# Designing a minibinder against a DUF1878 domain-containing protein

The target was a DUF1878 domain-containing protein from Peptostreptococcaceae.

Target sequence: MCGIDIDIMRKFDFIEFRQDLLFRNTGLDRVLFEYEITRKQYEDLKDLMNNYEVLISKNEEVNHNQFEQDIYNIVIQQSGNTYFVESLVLEFYKQEMYKEVFTSLYAHMDKRKFRSSNFNK

Starting binder sequence: SDEAEERRQRAIDIVSYFLDELRDEIIANPGGKLTDESKQRIISRLTSELINNGVDQRIIDFQVKDILAL

Predicted complex (target, then binder):
């Protein structure tokens, strides 16, 4: 009897990841859900953010356009979507994650543009 | 709150249980396929358990939609 197909295994992992996002429902989780990010893509995004934080901590020059291209290479279904990248980096920042990336590359953004609506108030 | 966290964990456990049943059905069937009847039966039981545990219907609908795409 053949084992379960790798593609089916990926589909189950995707569904399990999405259930975690739906039930946790933080601002970051909603971005990951809305843009259909897989668990693998999310892990790769965290690795990328960590790598940029290391570069920044060493006072190495980081480039905004290259950063966004690196994001698009991980999440190819959102290639060119600057709003996705801005939303992602802001939600990481709100979670106290990878803060140096936001302050180095995105601090110029108007905070009012990224203020979330409070649907319950 | 601790109660909200417990309800969330129960909902996750319920979904995981029924995803395991789906996985077991796929492994047991020749060709690795679910029948429509098996899929609908599991969705019906999953939905009932989530409702009984106070899960929002919109969240249930998203979970069912993902399973139907399997």
């Amino acid at each position: 009897m053949c084992g379960i197909d790798i593609d089916i295994m990926r589909k189950f992992d995707f569904i399990e990841f999405r259930q975690d996002l739906l039930f946790r429902n933080t601002g970051l989780d909603r971005v990951l859900f809305e843009y259909e990010i897989t668990r693998k893509q999310y892990e790769d995004l965290k690795d990328l953010m960590n790598n940029y934080e290391v570069l920044i901590s060493k006072n190495e020059e980081v480039n905004h356009n290259q950063f966004e291209q690196d994001i698009y290479n991980i999440v190819i279904q959102q290639s060119g979507n600057t709003y996705f990248v801005e939303s992602l980096v802001l939600e990481f920042y709100k979670q106290e994650m990878y803060k140096e990336v936001f302050t180095s590359l995105y601090a110029h953004m108007d905070k009012r543009k990224f203020r979330s609506s409070n649907f319950n108030k | 709150s601790d109660e909200a966290e417990e309800r969330r964990q129960r909902a996750i456990d319920i979904v995981s249980y029924f995803l395991d049943e789906l996985r077991d059905e796929i492994i047991a069937n020749p060709g690795g396929k679910l029948t429509d009847e098996s899929k609908q039966r599991i969705i019906s039981r999953l939905t009932s358990e989530l409702i009984n545990n106070g899960v929002d219907q919109r969240i249930i609908d998203f979970q069912v939609k993902d399973i139907l795409a399997l």

Every structure and binding outcome described here was predicted by computation, and none was measured.

## Helix 1 and its neighbors

The first step, R8M/L19I/G32I, underperformed the starting design in silico. In the binder's helix 1, Arg8 had rested against the target's Phe23, and Leu19 had lain among target Phe12, Ile15 and Glu16. Binder Gly32, in the following loop, had only grazed target Ile8. After the swaps, the binder could not be placed reliably. Isoleucine branches closer to the backbone than leucine and may have fitted poorly at position 19, but no single swap could be blamed. The starting design remained the template, the sequence on which the next step was built.

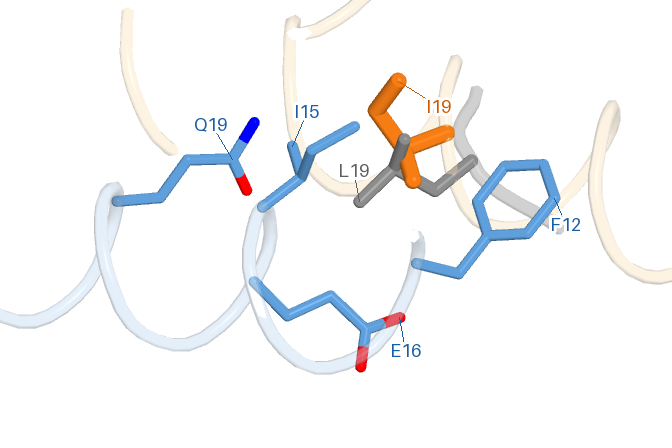
L19I is shown beside target Phe12, Ile15, Glu16 and Gln19, with the old side chain in gray, the new one in orange and the target's residues in blue. Throughout, dashed lines are the polar contacts of just the one model drawn; the text follows the consensus of the predictions, so the two can differ.

With G32E alone, predicted binding was essentially unchanged. The binder's glycine had brushed target Ile8, and the glutamate made no lasting contact. This loop position apparently contributed little and had room for a charge. The swap was not kept.

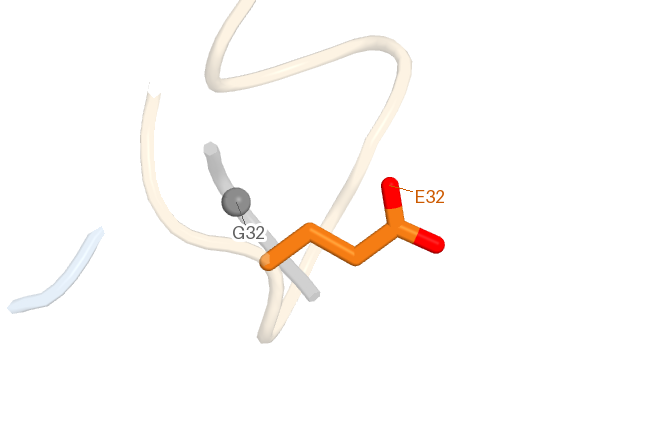
G32E is shown in close-up, with no target residue near enough to be drawn.

L22W sharply reduced predicted binding. Leu22, in the binder's helix 1, had sat against target Phe12, whereas the tryptophan variant had no dependable binding mode. The large, rigid indole probably crowded either that contact or the binder's own core: being hydrophobic does not guarantee that a side chain will fit. The template kept Leu22.

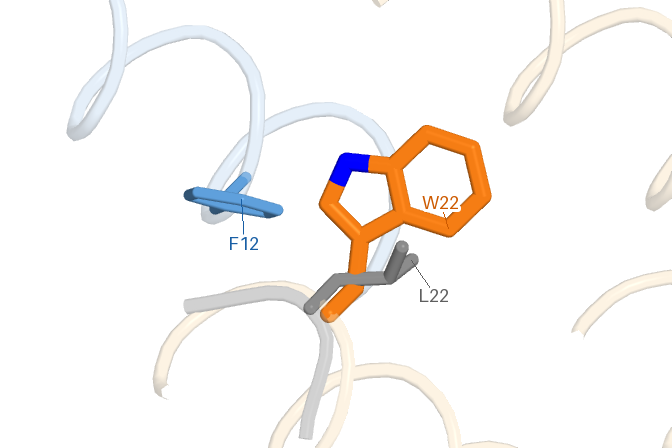
L22W is shown next to target Phe12.

The next step, R8M/R23Q/F62N, underperformed the template by a wide margin in silico. Besides replacing binder Arg8 near target Phe23, it removed the charge with which binder Arg23 had formed a salt bridge to target Glu16. It also put a small polar amide in helix 3, where binder Phe62 had covered target Leu22 and Phe33. The resulting complex was too uncertain to interpret. Losing that hydrophobic cover was a plausible cause, although the effects could not be separated, and all three swaps were discarded.

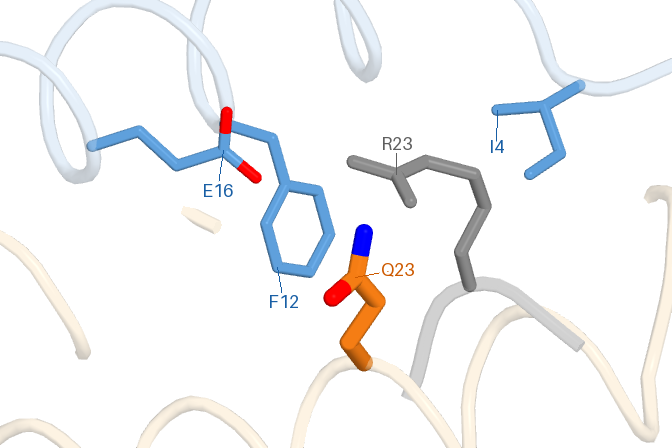
R23Q is shown with target Ile4, Phe12 and Glu16.

## Helix 3 and the loop before it

Predicted binding improved with D56S. Asp56, in the binder's loop just before helix 3, had made no consistent contact, while serine lightly touched Phe119 and Asn120 in the target's C-terminal tail. Nearby, binder Ile59 gained a contact with target Phe119, although binder Gln63 lost its packing against target Gln19. A small, uncharged residue may have let the tail settle closer, bringing its aromatic ring against the binder. This variant became the template.

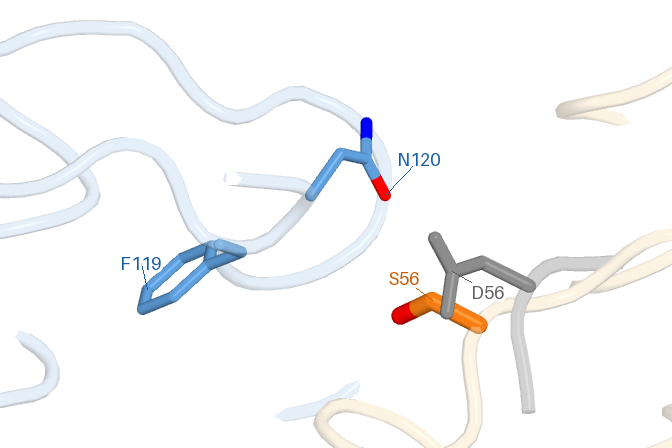
D56S is shown with target Phe119 and Asn120.

D66N brought a large fall in predicted binding. Asp66, in the binder's helix 3, had lain against target Ile15 and Arg18 and formed a salt bridge with the arginine. With asparagine, no convincing arrangement of the two chains emerged. The two side chains are nearly the same size and shape, so this was an informative comparison: it pointed to the negative charge as the feature that mattered. Asp66 stayed.

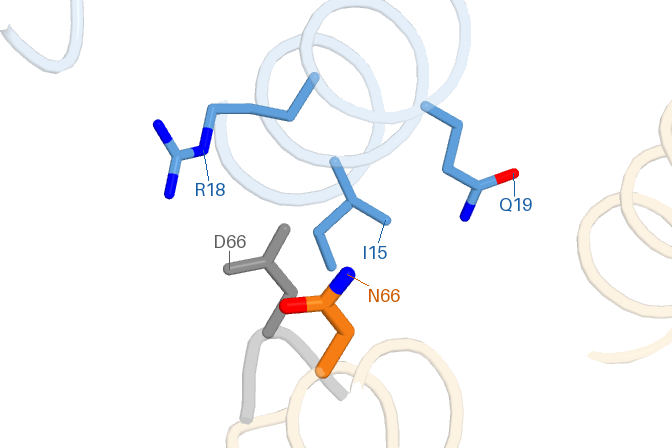
D66N is shown with target Ile15, Arg18 and Gln19.

## Along helix 1 and the interface rim

G32I, this time on its own, left predicted binding about level. Like glutamate earlier, isoleucine lost the glycine's faint contact with target Ile8 and found no steady partner. Elsewhere, binder Ser16 gained a hydrogen bond to target Gln19, while binder Asp20 came close to the like-charged target Glu16. The swap was left behind. Its neutrality suggested that the first step had suffered from R8M, L19I or both, though the template had since changed at position 56.

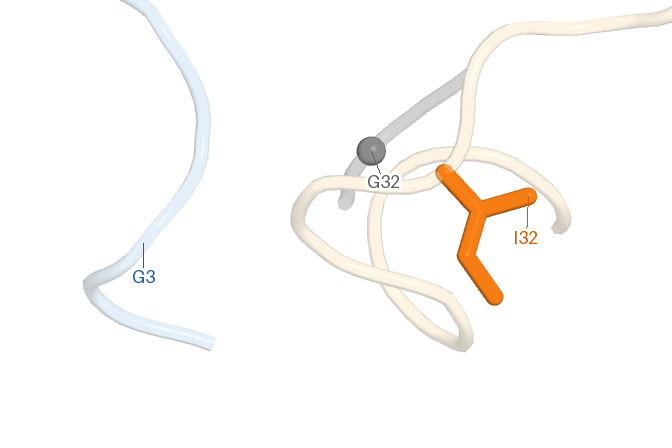
G32I is shown with target Gly3.

The step R8K/R23Y/R58L performed about as well as the template in silico. Binder Arg8 had lain against target Phe23 and hydrogen-bonded to its backbone, while lysine only skimmed that residue. Binder Arg23 had contacted target Ile4 and Phe12 and paired with Glu16, whereas tyrosine lay against Ile8 and Phe12. In helix 3, binder Arg58 had reached target Lys121 and hydrogen-bonded to the backbone of Asn118, but leucine merely brushed Phe119. The contacts of binder Ile27 with target Ile4 and binder Ile59 with target Phe119 also disappeared.

Gains and losses may have canceled. Even so, the salt bridge to target Glu16 had gone at no net cost, so it appeared replaceable. None of these swaps was retained at this step.

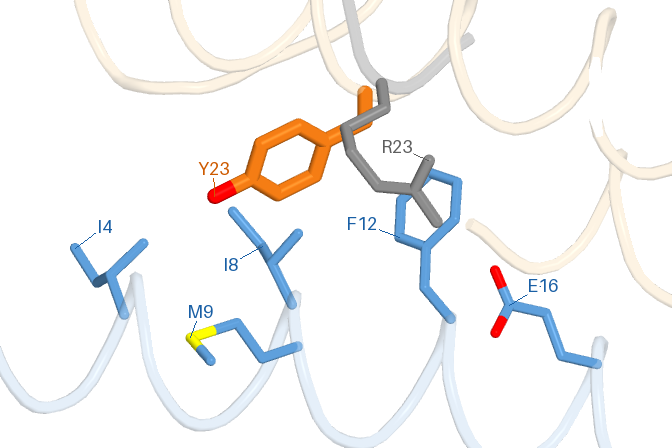
R23Y is shown with target Ile4, Ile8, Met9, Phe12 and Glu16.

V15A outperformed the template in silico. In the binder's helix 1, alanine touched the same target residues as valine had, Gln19 and Phe23. Around it, binder Ser16 gained a hydrogen bond to target Gln19, and binder Leu19 gained contact with target Glu16 while losing Phe12. Alanine favors helices more than valine does, and its smaller size may also have let the helix seat more comfortably. The template now carried D56S/V15A.

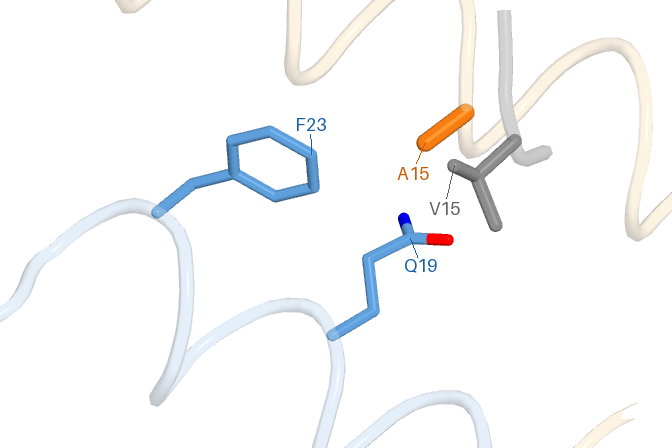
V15A is shown with target Gln19 and Phe23.

## The surfaces facing target Gln19, Phe12 and Arg18

I59V made no appreciable difference to predicted binding. At this position in the binder's helix 3, valine preserved isoleucine's contacts with target Phe23 and Phe119, and binder Ser56 settled against target Asn120. Either branched hydrophobic residue seemed able to serve both rings. The template kept isoleucine.

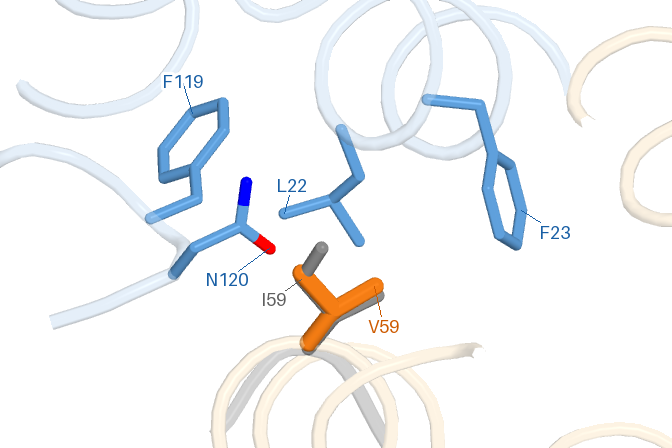
I59V is shown with target Leu22, Phe23, Phe119 and Asn120.

Predicted binding was reduced by Q63T. Gln63, in the binder's helix 3, had hydrogen-bonded to target Gln19, and threonine kept such a bond while also pressing against that residue. The local contacts therefore did not explain the decline. Farther away, binder Leu19 gained target Phe12 and binder Ile59 gained target Leu22, but binder Ala15, Ser16 and Arg58 lost their links to target Phe23, Gln19 and Phe119, respectively. The interface may have shifted unfavorably as a whole, and the swap was dropped.

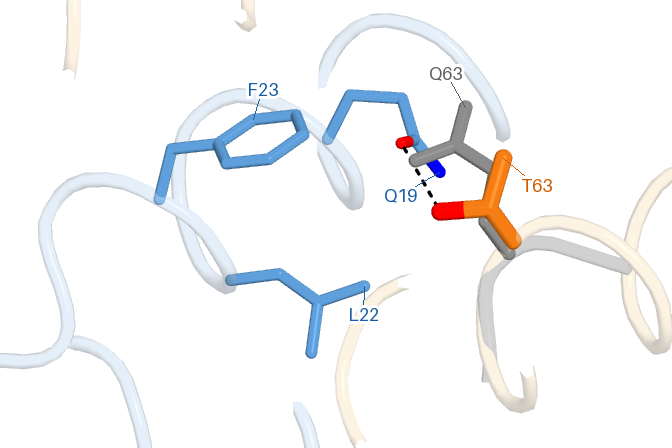
Q63T is shown with target Gln19, Leu22 and Phe23.

With I26S, the design outperformed the template in silico. Ile26, toward the end of the binder's helix 1, had contacted target Ile8 and Phe12, and serine retained only Phe12. A smaller, more polar residue with less contact would not usually be expected to help. Relief of crowding was one possibility, but the contacts did not establish a reason. Ser26 joined the template.

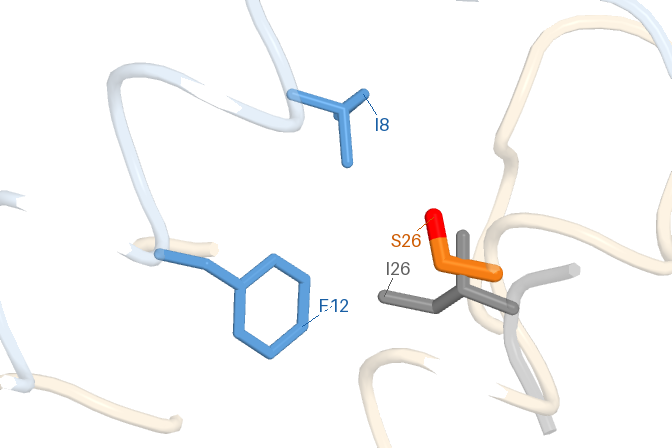
I26S is shown with target Ile8 and Phe12.

D66F underperformed in silico. The binder's new phenylalanine still touched target Ile15 and Arg18 and extended to Gln19, Leu22 and Phe33, but it could not form the aspartate's salt bridge. Binder Leu19 gained target Phe12, while binder Ser16 lost its hydrogen bond to target Gln19 and binder Val55 lost target Phe23. Together with D66N, this suggested that target Arg18 was best met by a negative charge, for which broader hydrophobic contact could only partly compensate. The aspartate was retained.

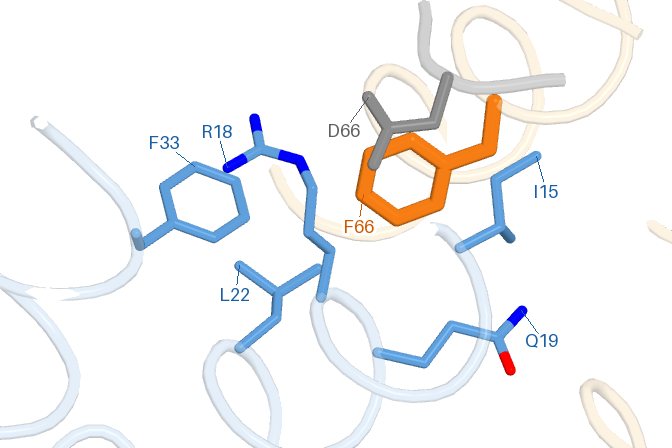
D66F is shown with target Ile15, Arg18, Gln19, Leu22 and Phe33.

## The binder's loop and both contacting helices

After D2E/L34P/R58A, predicted binding was much the same. Binder position 2 had no regular target partner with either acid. In the binder's loop, Leu34 had grazed target Phe12, and proline grazed Ile8 instead. Binder Arg58 had lain against target Phe119 and Lys121, and alanine engaged neither. Since both leucine and alanine had been tolerated at position 58, albeit alongside other swaps, the arginine's hold on the tail looked dispensable. The template was left as it was.

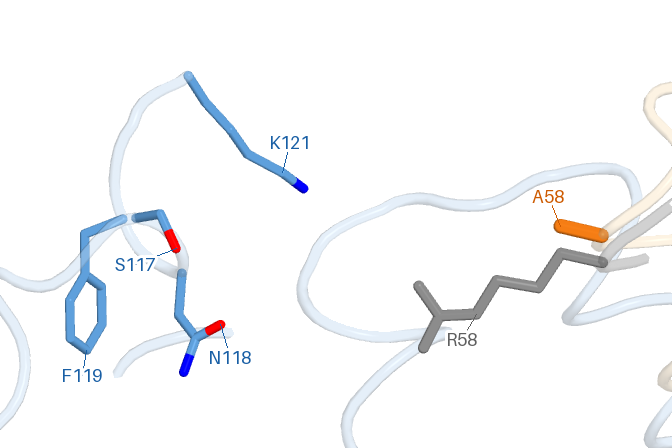
R58A is shown with target Ser117, Asn118, Phe119 and Lys121.

R23Y/F62L/Q63I improved predicted binding. Binder Arg23 had touched target Phe12 and paired with Glu16, while tyrosine gave up that salt bridge and spread over Ile8, Met9 and Phe12. Binder Leu62 maintained the phenylalanine's contacts with target Leu22, Phe33 and Phe119. Binder Ile63 exchanged the glutamine's hydrogen bond to target Gln19 for packing against Gln19 and Phe23.

Elsewhere, binder Leu19 regained target Phe12, and binder Asp20 no longer sat close to the like-charged target Glu16. Binder Ser16 lost its hydrogen bond to target Gln19, and binder Ile59 lost target Phe23. The overall move from polar pairing toward hydrophobic contact plausibly suited this largely nonpolar surface. No individual swap could take the credit, particularly as R23Y had also appeared in a neutral combination. All three entered the template.

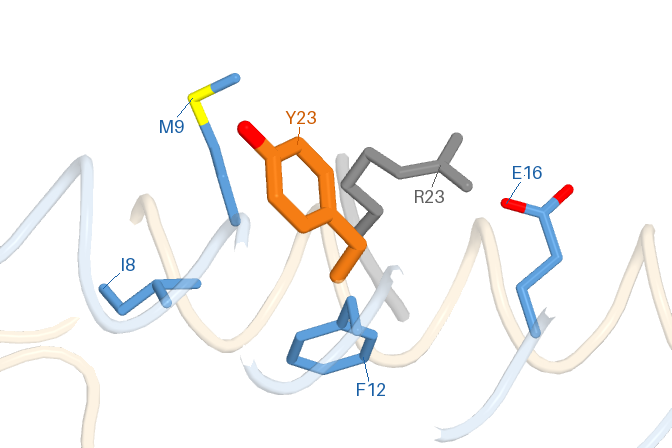
R23Y is shown with target Ile8, Met9, Phe12 and Glu16.

G31Y left predicted binding effectively unchanged. Gly31, in the binder's loop, had made glancing contact with target Ile4. Tyrosine found no stable partner, and binder Ile27 lost its contact with target Ile8. As at position 32, a larger side chain seemed to add nothing to the interface, and the swap was not adopted.

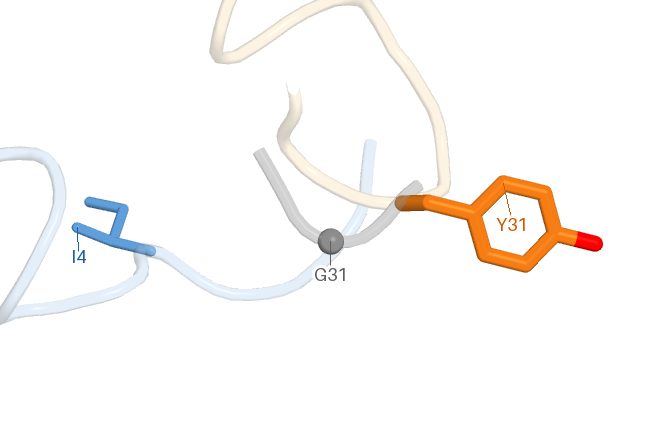
G31Y is shown with target Ile4.

## What the target favors

The best design carried V15A/R23Y/I26S/D56S/F62L/Q63I. It far outperformed the starting design in silico, and its interface was predicted with confidence.

Final binder sequence: SDEAEERRQRAIDIASYFLDELYDESIANPGGKLTDESKQRIISRLTSELINNGVSQRIIDLIVKDILAL

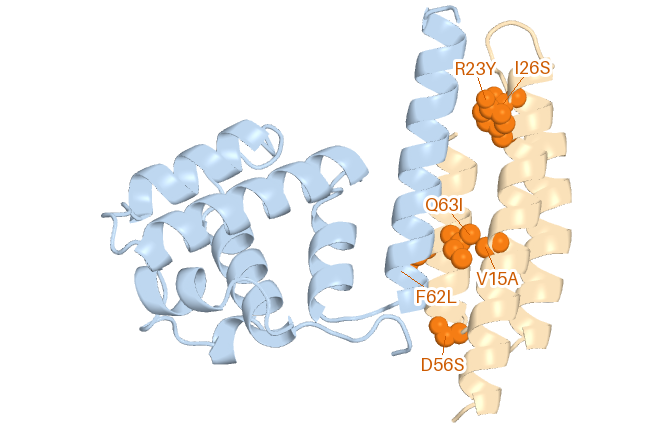
The whole final complex is shown with the target in pale blue, the binder in pale orange and the side chains that differ from the start as orange spheres.

The predictions favored a mostly hydrophobic binding face with a well-placed acid. On the binder's helix 1, Leu19, Leu22, Tyr23, Ser26 and Ile27 covered the target patch formed by Ile8, Met9, Phe12 and Ile15, helped by Leu70 at the binder's C-terminus. Target Phe23 was surrounded by binder Ala11, Ile12, Ala15, Val55 and Ile63, while binder Ile59 and Leu62 met target Leu22 and Phe119. Medium-sized hydrophobic side chains suited positions 59 and 62, and tyrosine at 23 and isoleucine at 63 were supported as a group with Leu62.

The clearest polar preference was for binder Asp66 opposite target Arg18, since both neutral replacements reduced predicted binding. The salt bridge to target Glu16, by contrast, could be given up. Small residues were favored at three binder positions: alanine at 15, serine at 26 and an uncharged serine at 56 beside the target's tail.

The predictions argued against tryptophan at binder position 22, threonine at 63 and loss of the charge at 66. Combinations containing R8M with either L19I or R23Q/F62N also fared poorly, without identifying the swap responsible. Enlarging the binder's loop glycines at 31 and 32 offered no predicted benefit.